Interviewer: A glycine, with no side chain to shield its backbone, sits in a loop of the binding site on our target, a bacterial MaoC family dehydratase.

The target sequence is: MKATRIKVFSDEDIRKFAEVSGDTNAIHLDDEYAAKSRFGKRIVHGMLTASVVSAILGIDFPGLGTVYLSQSLQFKAPVFIGDQITAQVELIKYREERRIATFRTTCTNQDGVLVLDGEAVVLVPEG

The starting antibody Fv is: VH: QVQLQQSGPRLVRPSQTLSLTCAISGDSIDSEFVLWSWIRQSPSRGLEWLGRTLLQEKWVNYYAVSVKSRITVNPDTSRNQFTLQLNSVTPEDTALYYCARIAAYYYRGKRTEYWGQGTLVTVSS VL: QSALTQPASVSGSPGQSITISCTGTSSNIGGFNAVSWYQQHPDKAPKVLLYDVSTRPSGVSSRFSGSKSGNTASLTISGLQAEDQADYHCSSADTDHQKVFGGGTKLTVL

Structure prediction before any mutation:
């Protein structure tokens, strides 16, 4: 059982996330700084990429009423503005008596490169 | 300097398997985040991406929908090469086949892309 | 039928500027900044001129530039030279980790 979302991050998205989160690191916002970095271009905040997983869990599957208990994250590769990110959650364990589900949570880019891997543990809504 | 050298048969009969090899010099097949790709070109279809393999902790493959049921792309780390295998070929598979090394990331501000010389494969009785 | 539409041919005189269009859909050009342009001389493999819409690899002349608007990407060649006579191809990422090409454009330098 799986659910997915596709997100393409824009410059506007990055600037909004920097404002809301306070993460104004030059690697995300400054083209000249990023051009000299090992990445060669500005990169999307790893936590912004991860936020698409939260949207799936909270809206799509399990959906409204889901409570986040934990999330592990491994950032496997950078994400650039304009990359198409496919976020996926896959149910790997469900403790029905406690309504606790464990999901594998991944993000891949348009080339199929894994950019994010991890696990989410959630309390699923009743009924 | 990275170079890709292609080899393989130039004539394949219908229903047989087309197999091509791309040998790599100036780089290693087990470089991570490199799309080891196959593309073909024909007068009727122009350039057509067929698929690729990528090493990221393990080998991961993606194939064009049009050939997904018949194609395999395999790395060969012992010989520093990768291969294309296309099963059950028909005359529609006649094309000039290219291998390519396409970097998935910027390195020193650049993404690199290198193509082999091309191998014309004719599928005919 | 190519997923991306290019004009079959374009022509120009030395010193002029020309533009080659590449039109797709929201599932490819419109949805990604992953457009590449290739130059292909007769009997040669394609050579990448631009990637990520507008980025030039090392060794590619600044006479080649790229842009996109909506579902259409454009390659502009300024200061046209005789050696620019070639076929030009566009490509883009597409949904489901696919890659698509245009049908190609033959540039004739008059």
């Amino acid at each position: 059982m799986k659910a997915t979302r596709i997100k393409v991050f824009s410059d506007e998205d990055i600037r909004k996330f920097a404002e809301v989160s306070g993460d104004t690191n030059a690697i995300h916002l400054d083209d000249e700084y990023a051009a000299k970095s090992r990445f060669g271009k500005r990169i999307v905040h790893g936590m912004l990429t991860a936020s698409v997983v939260s949207a799936i869990l909270g809206i799509d599957f399990p959906g409204l009423g889901t409570v986040y208990l934990s999330q592990s994250l491994q950032f496997k590769a950078p994400v650039f503005i304009g990359d198409q990110i496919t976020a996926q959650v896959e149910l790997i364990k469900y403790r029905e008596e406690r309504r606790i589900a464990t999901f594998r949570t991944t993000c891949t880019n348009q080339d199929g490169v894994l950019v994010l891997d991890g696990e989410a543990v959630v309390l699923v809504p009743e009924g | 300097q990275v170079q890709l050298q292609q080899s393989g048969p130039r004539l394949v009969r219908p229903s047989q398997t087309l197999s091509l090899t791309c040998a790599i010099s100036g780089d290693s097949i087990d470089s991570e985040f490199v799309l080891w790709s196959w593309i073909r070109q024909s007068p009727s279809r122009g350039l057509e991406w067929l698929g690729r393999t990528l090493l990221q902790e393990k080998w991961v493959n993606y194939y064009a929908v049009s050939v997904k049921s018949r194609i395999t792309v395999n790395p060969d780390t012992s010989r520093n090469q990768f291969t294309l295998q296309l099963n059950s070929v028909t005359p529609e598979d006649t094309a000039l086949y290219y291998c390519a090394r396409i970097a998935a990331y910027y390195y020193r501000g650049k993404r690199t892309e290198y193509w082999g010389q091309g191998t014309l494969v004719t599928v005919s009785s | 039928q190519s997923a991306l539409t290019q004009p079959a041919s374009v022509s120009g005189s030395p010193g002029q500027s020309i533009t080659i269009s590449c039109t797709g859909t929201s599932s490819n050009i419109g949805g990604f900044n992953a457009v590449s342009w290739y130059q292909q001389h007769p009997d040669k493999a394609p050579k990448v001129l631009l990637y990520d819409v507008s980025t030039r690899p090392s060794g590619v002349s600044s006479r080649f530039s790229g842009s996109k608007s909506g579902n259409t990407a454009s390659l502009t060649i300024s200061g046209l030279q005789a050696e620019d006579q070639a076929d030009y191809h566009c490509s883009s990422a597409d949904t489901d980790h696919q890659k698509v090409f245009g049908g190609g454009t033959k540039l004739t330098v008059l």

How do they meet?

Designer: That glycine is Gly112. Target residues have no prefix, H: and L: mark the antibody's heavy and light chains, and numbering is sequential along each. All structures and binding effects here are computed, with none measured experimentally.

H:Tyr62 and L:His97 rest against Gly112, while H:Phe33, H:Leu54 and H:Gln56 gather around Val113. L:Phe32 and L:Ala93 touch Gln110. Salt bridges join H:Glu57 to Lys76 and L:Asp52 to Lys41.

Interviewer: What does H:Glu57Gln + H:Tyr106Trp do?

Designer: It ranks worse than the start. Glutamine lacks the charge that pairs with Lys76, and tryptophan is bulkier than the tyrosine lying against Lys41 and Phe80. Either could matter, but the mutant cannot be placed reliably, so its contacts are unknown.

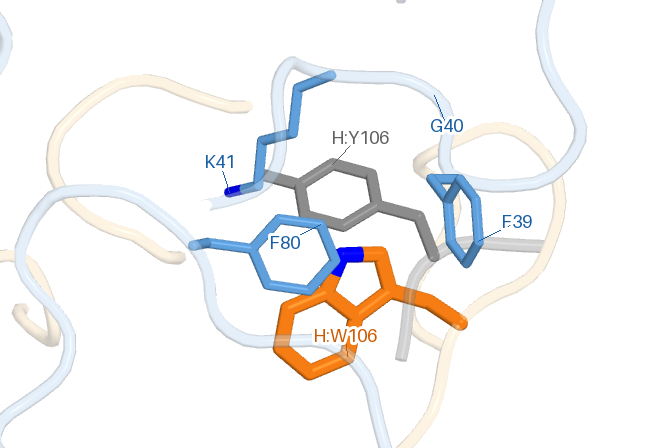
H:Tyr106Trp near Lys41 and Phe80, with the old side chain gray, the new one orange and target residues blue. Throughout, dashed lines are the polar contacts of just the one model drawn; a bond that most other predictions lack is treated as absent in the text.

Interviewer: And L:Ala93Ser?

Designer: Predicted affinity is about the same. Serine touches Gln110 from light CDR3 just as alanine does, and its hydroxyl finds no hydrogen bond with the target. H:Tyr105 gains contact with Val113, without evident benefit.

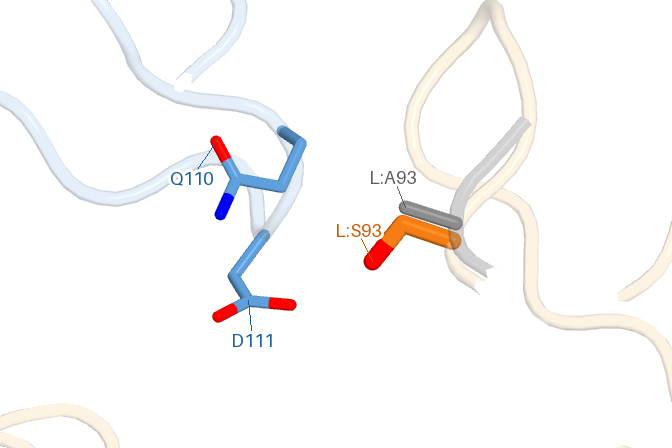
L:Ala93Ser beside Gln110 and Asp111.

Interviewer: What about L:His97Lys, in the same loop?

Designer: It ranks far better and becomes the running best. Histidine hydrogen-bonds to the backbone of Asn109 and Gly112. Lysine gives up the Gly112 bond but still lies against that residue, keeps the Asn109 bond, and adds bonds to Thr86 and Thr108. Its long, flexible chain probably brings a donor within reach of those strand hydroxyls. Elsewhere, H:Phe33 meets Ala77, and H:Glu57 approaches the similarly charged Asp117.

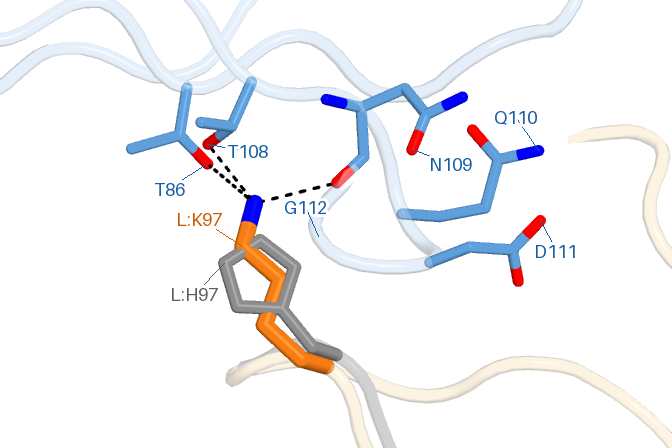
L:His97Lys with Thr86, Thr108, Asn109 and Gly112.

Interviewer: How does H:Tyr105Lys + H:Tyr106Leu fare?

Designer: It ranks level with the running best and is not kept. In heavy CDR3, H:Tyr105 contacts Ala77, Pro78, Phe80 and Val113, with hydrogen bonds to Asn109 and the Pro78 backbone, whereas lysine holds no lasting contact. At H:106, leucine trades a hydrogen bond to Lys41 for nonpolar contact with Phe39 and Phe80. Gains may offset losses, though the pair cannot be separated.

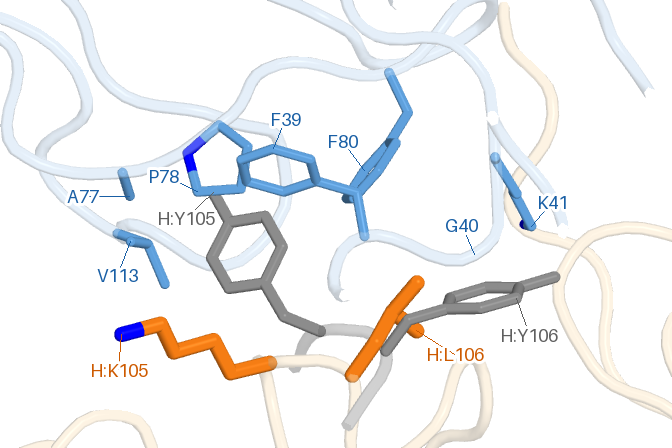
H:Tyr105Lys + H:Tyr106Leu among Phe39, Lys41, Pro78 and Phe80.

Interviewer: What happens with H:Tyr107Asp?

Designer: The ranking hardly moves, so tyrosine stays. It has no stable contact with the target, and aspartate only grazes Arg38. The opposite charges form no salt bridge.

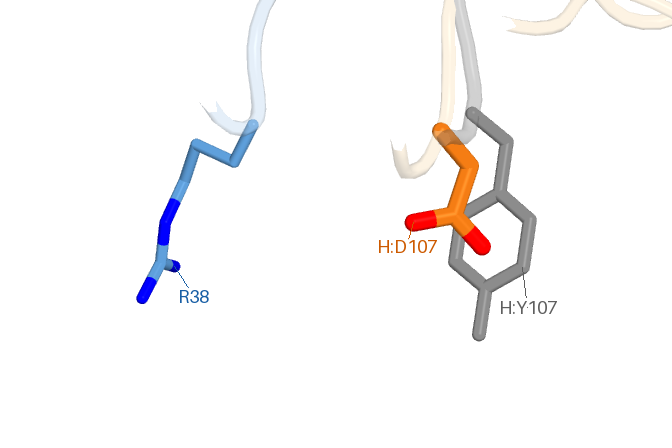
H:Tyr107Asp near Arg38.

Interviewer: And L:Asp52Tyr + L:Lys97Gln?

Designer: This mutant scores far below the running best. Tyrosine in light CDR2 loses the Lys41 salt bridge and merely brushes Asp83 and Gln110. Glutamine stays against Gly112 but lacks the bonds to Thr86, Thr108 and Asn109. Polar anchors disappear at both positions, so neither swap can take all the blame.

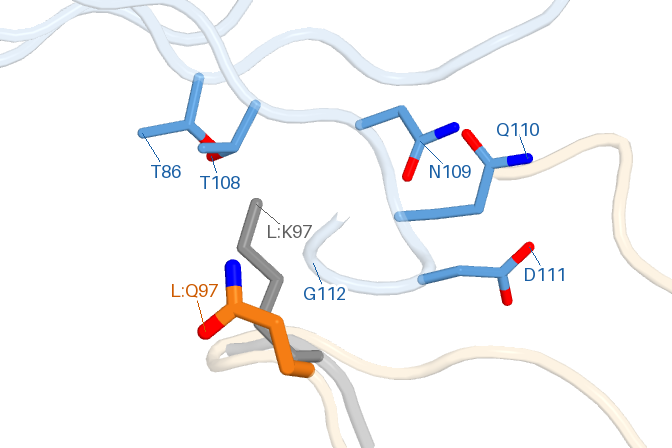
L:Lys97Gln with Thr86, Thr108, Asn109 and Gly112.

Interviewer: What does L:Thr55Asp do?

Designer: It is computed to be roughly neutral and is set aside. This light CDR2 threonine has no persistent target contact, while aspartate forms a salt bridge with Lys41. That lysine already pairs with L:Asp52, which may limit the value of another partner.

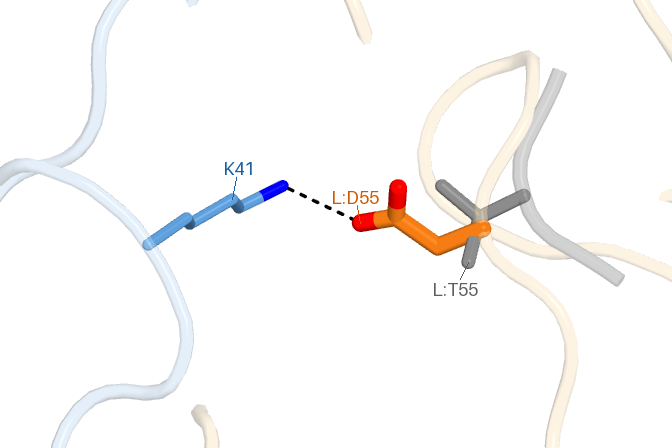
L:Thr55Asp near Lys41.

Interviewer: How about H:Tyr106Trp + L:Lys97Trp?

Designer: Predicted affinity is lower. The heavy-chain tryptophan leaves Lys41 for Phe80. The light-chain one lies against Thr86, Gln110 and Gly112 and retains the Asn109 backbone bond, but the threonine hydrogen bonds are gone. Aromatic bulk may be a poor substitute for them, although the heavy-chain swap could also contribute.

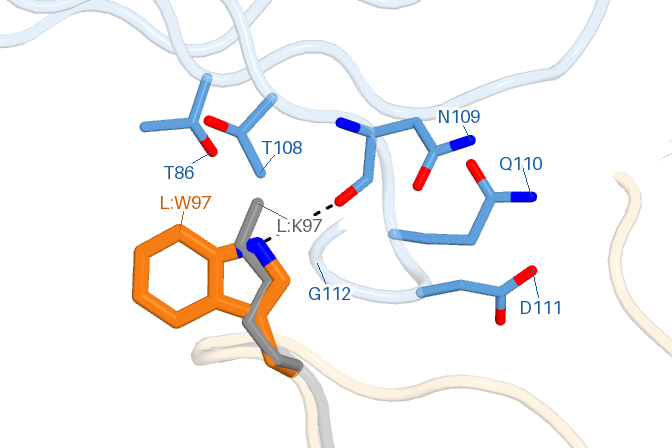
L:Lys97Trp with Thr86, Thr108, Gln110 and Gly112.

Interviewer: What does L:Ala93Ser do with L:Lys97 present?

Designer: Here it ranks worse. Either side chain touches Gln110, while H:Phe33 loses contact with Ala77. The local contacts do not explain why serine is tolerated in the start and costly here.

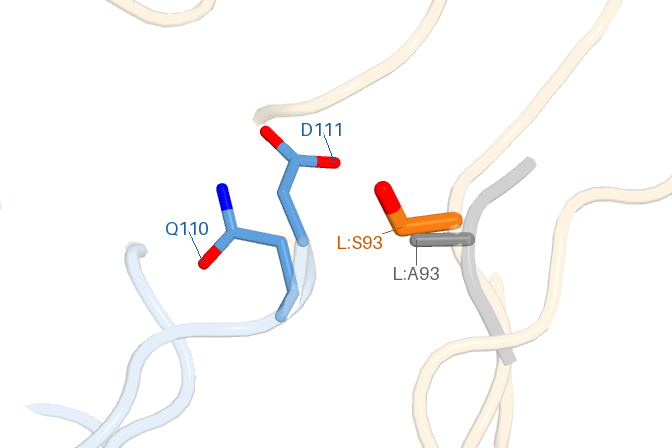
L:Ala93Ser next to Gln110 and Asp111.

Interviewer: And L:Phe32Met?

Designer: It scores above the running best and takes its place. In light CDR1, methionine keeps the ring's contacts with Gln84 and Gln110 but drops Val8, and H:Tyr106 gains contact with Phe39. A flexible chain may fit the glutamines more comfortably, though the contacts offer no clear cause.

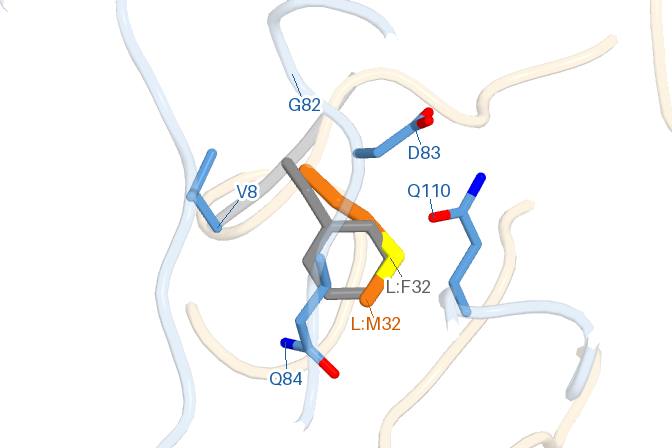
L:Phe32Met with Val8, Gln84 and Gln110.

Interviewer: How does H:Tyr107Asp fare on this background?

Designer: Predicted affinity is essentially unchanged. Tyrosine and aspartate both just skim Arg38, and H:Tyr105 slips away from Ala77. The position seems too peripheral for its charge to matter much.

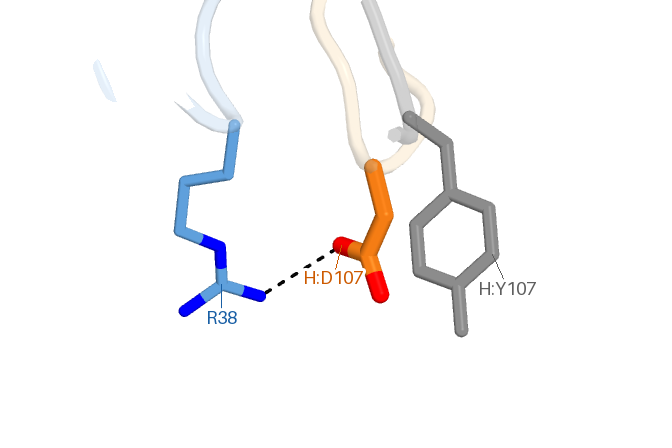
H:Tyr107Asp beside Arg38.

Interviewer: What about its neighbor, H:Arg108Asp?

Designer: That ranks about the same, leaving the running best in place. Reversing a positive charge near Arg38 could help in principle, but both side chains hardly reach it. H:Tyr106 loses contact with Phe39 and Gly40 at no apparent net cost.

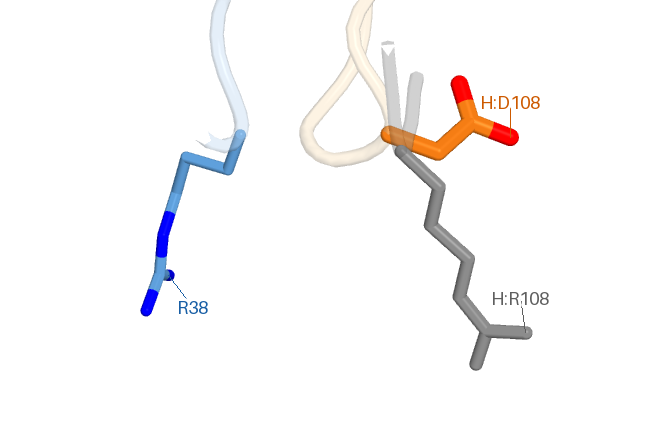
H:Arg108Asp near Arg38.

Interviewer: What comes of H:Gln56Tyr?

Designer: It is computed to be unfavorable. This heavy CDR2 glutamine lies along Val113 and Leu114 and hydrogen-bonds to the Leu114 backbone. Tyrosine still touches Leu114 but loses that bond and Val113, and the neighboring H:Glu57 salt bridge to Lys76 breaks. New contacts elsewhere, including some between heavy CDR3 and Arg38, apparently fail to compensate.

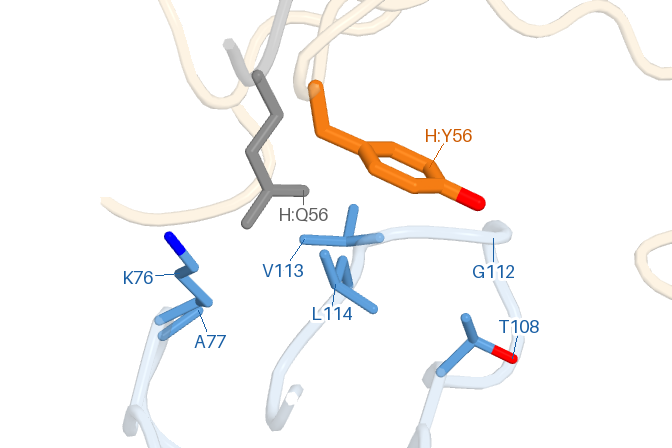
H:Gln56Tyr with Lys76, Val113 and Leu114.

Interviewer: And the reversion, L:Lys97His?

Designer: It scores below the running best. Histidine recovers its bond to the Gly112 backbone and keeps the one to Asn109, but loses Thr108. This suggests that reaching the threonine is worth more than further bonding to the loop.

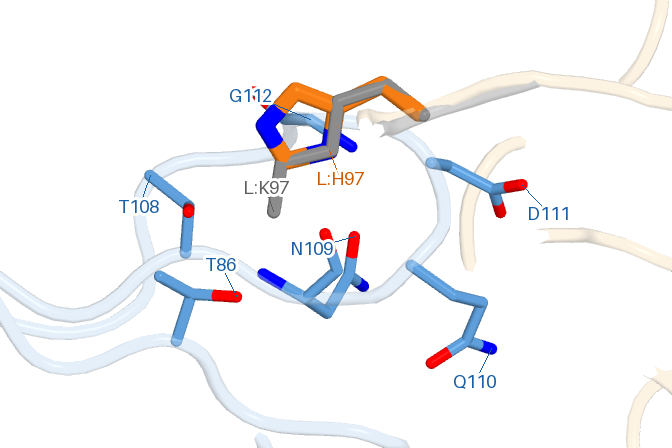
L:Lys97His with Thr108, Asn109 and Gly112.

Interviewer: What does H:Gly109Ala + L:Thr55Asp do?

Designer: Predicted affinity is higher, and both swaps join the running best. Alanine in heavy CDR3 replaces glycine's backbone hydrogen bond to Arg38 with faint contact along Arg38, Phe39 and Gly40. Aspartate turns a glancing contact with Lys41 into a salt bridge. That bridge is a tempting explanation, but L:Thr55Asp alone is neutral on an earlier background and the alanine never appears alone, so the credit belongs to the pair.

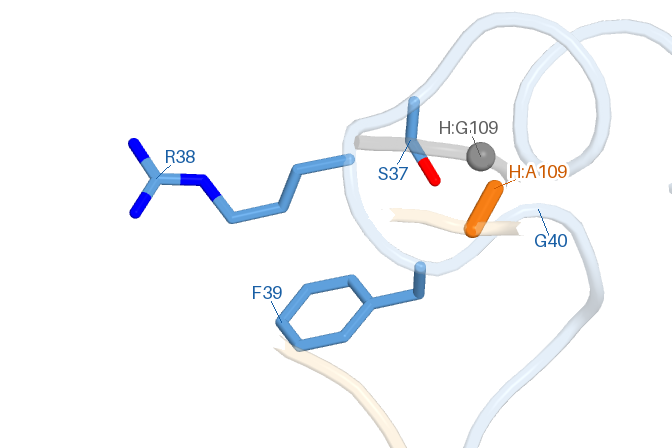
H:Gly109Ala alongside Arg38, Phe39 and Gly40.

Interviewer: How about H:Tyr105Leu?

Designer: It ranks on a par with the running best, which keeps its tyrosine. Leucine rests on Pro78 as the ring does, so an aromatic group seems unnecessary here. A salt bridge between H:Arg111 and Asp111 disappears without an evident penalty.

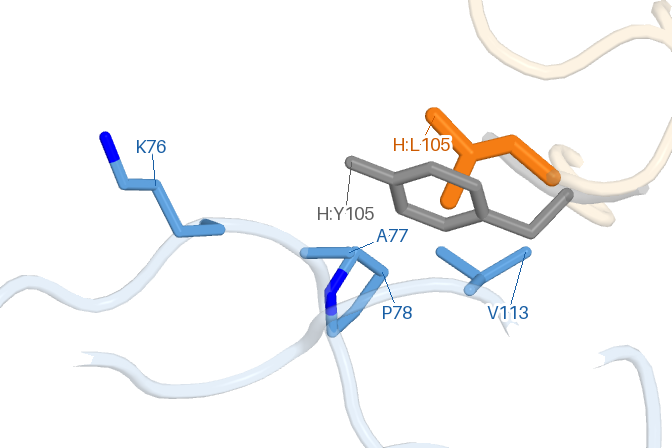
H:Tyr105Leu with Ala77, Pro78 and Val113.

Interviewer: And L:Lys97Gln by itself?

Designer: The mutant ranks worse. Glutamine preserves the Gly112 contact and the Asn109 backbone bond, but bonds to neither Thr86 nor Thr108. Shorter and uncharged, it seems to serve the loop while missing the strands, as histidine and tryptophan do with their hydrogen bonds.

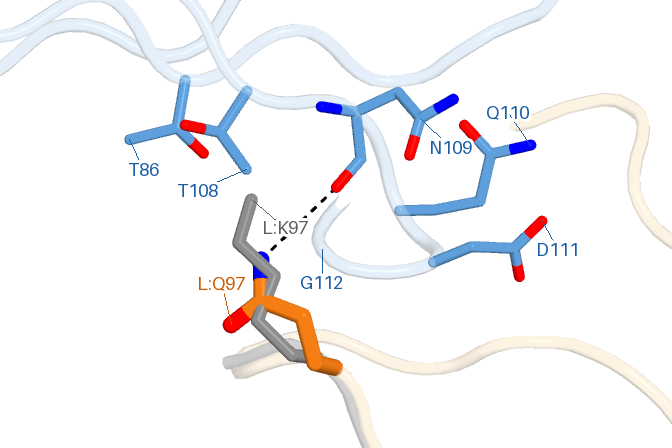
L:Lys97Gln beside Thr86, Thr108, Asn109 and Gly112.

Interviewer: Which design ranks best overall?

Designer: The one carrying H:Gly109Ala + L:Phe32Met + L:Thr55Asp + L:His97Lys. It ranks far better than the start, and its interface is predicted with confidence.

Its sequence is: VH: QVQLQQSGPRLVRPSQTLSLTCAISGDSIDSEFVLWSWIRQSPSRGLEWLGRTLLQEKWVNYYAVSVKSRITVNPDTSRNQFTLQLNSVTPEDTALYYCARIAAYYYRAKRTEYWGQGTLVTVSS VL: QSALTQPASVSGSPGQSITISCTGTSSNIGGMNAVSWYQQHPDKAPKVLLYDVSDRPSGVSSRFSGSKSGNTASLTISGLQAEDQADYHCSSADTDKQKVFGGGTKLTVL

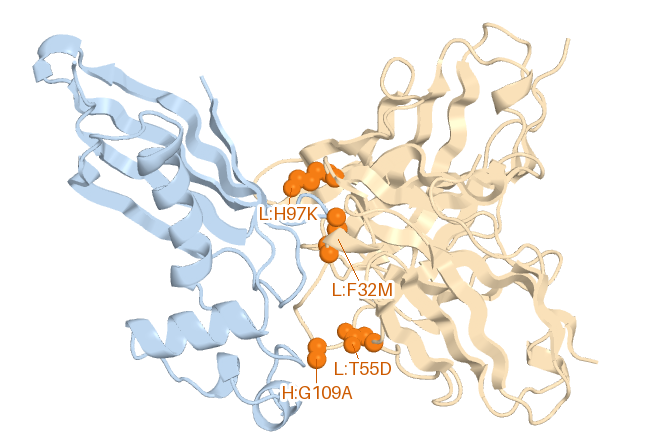
The whole final complex, with the target pale blue, the antibody pale orange and side chains that differ from the start as orange spheres.

Interviewer: So what does this target want from a binder?

Designer: The predictions favor a close hold on the loop from Asn109 to Leu114. The clearest preference is lysine at L:97, which lies against Gly112 and bonds to Thr86, Thr108 and the Asn109 backbone. Glutamine at H:56 bonds to the Leu114 backbone, and methionine is preferred to phenylalanine at L:32, against Gln84 and Gln110. Nonpolar H:Phe33 and H:Leu54 cover Val113, and H:Arg52 bonds to the Asp111 backbone, though no swap tests these.

Around that loop, the favored design meets the target's lysines with acids: H:Glu57 for Lys76, and L:Asp52 and L:Asp55 for Lys41. The gain with L:Asp55 appears only in company with H:Ala109.

The predictions argue against histidine or glutamine at L:97, tyrosine at H:56 and serine at L:93. Tryptophan at L:97 or H:106 and removal of the acids at H:57 or L:52 also look risky, though that evidence comes from paired swaps. H:105 tolerates change, and aspartate at H:107 or H:108 brings no predicted gain from merely being near Arg38.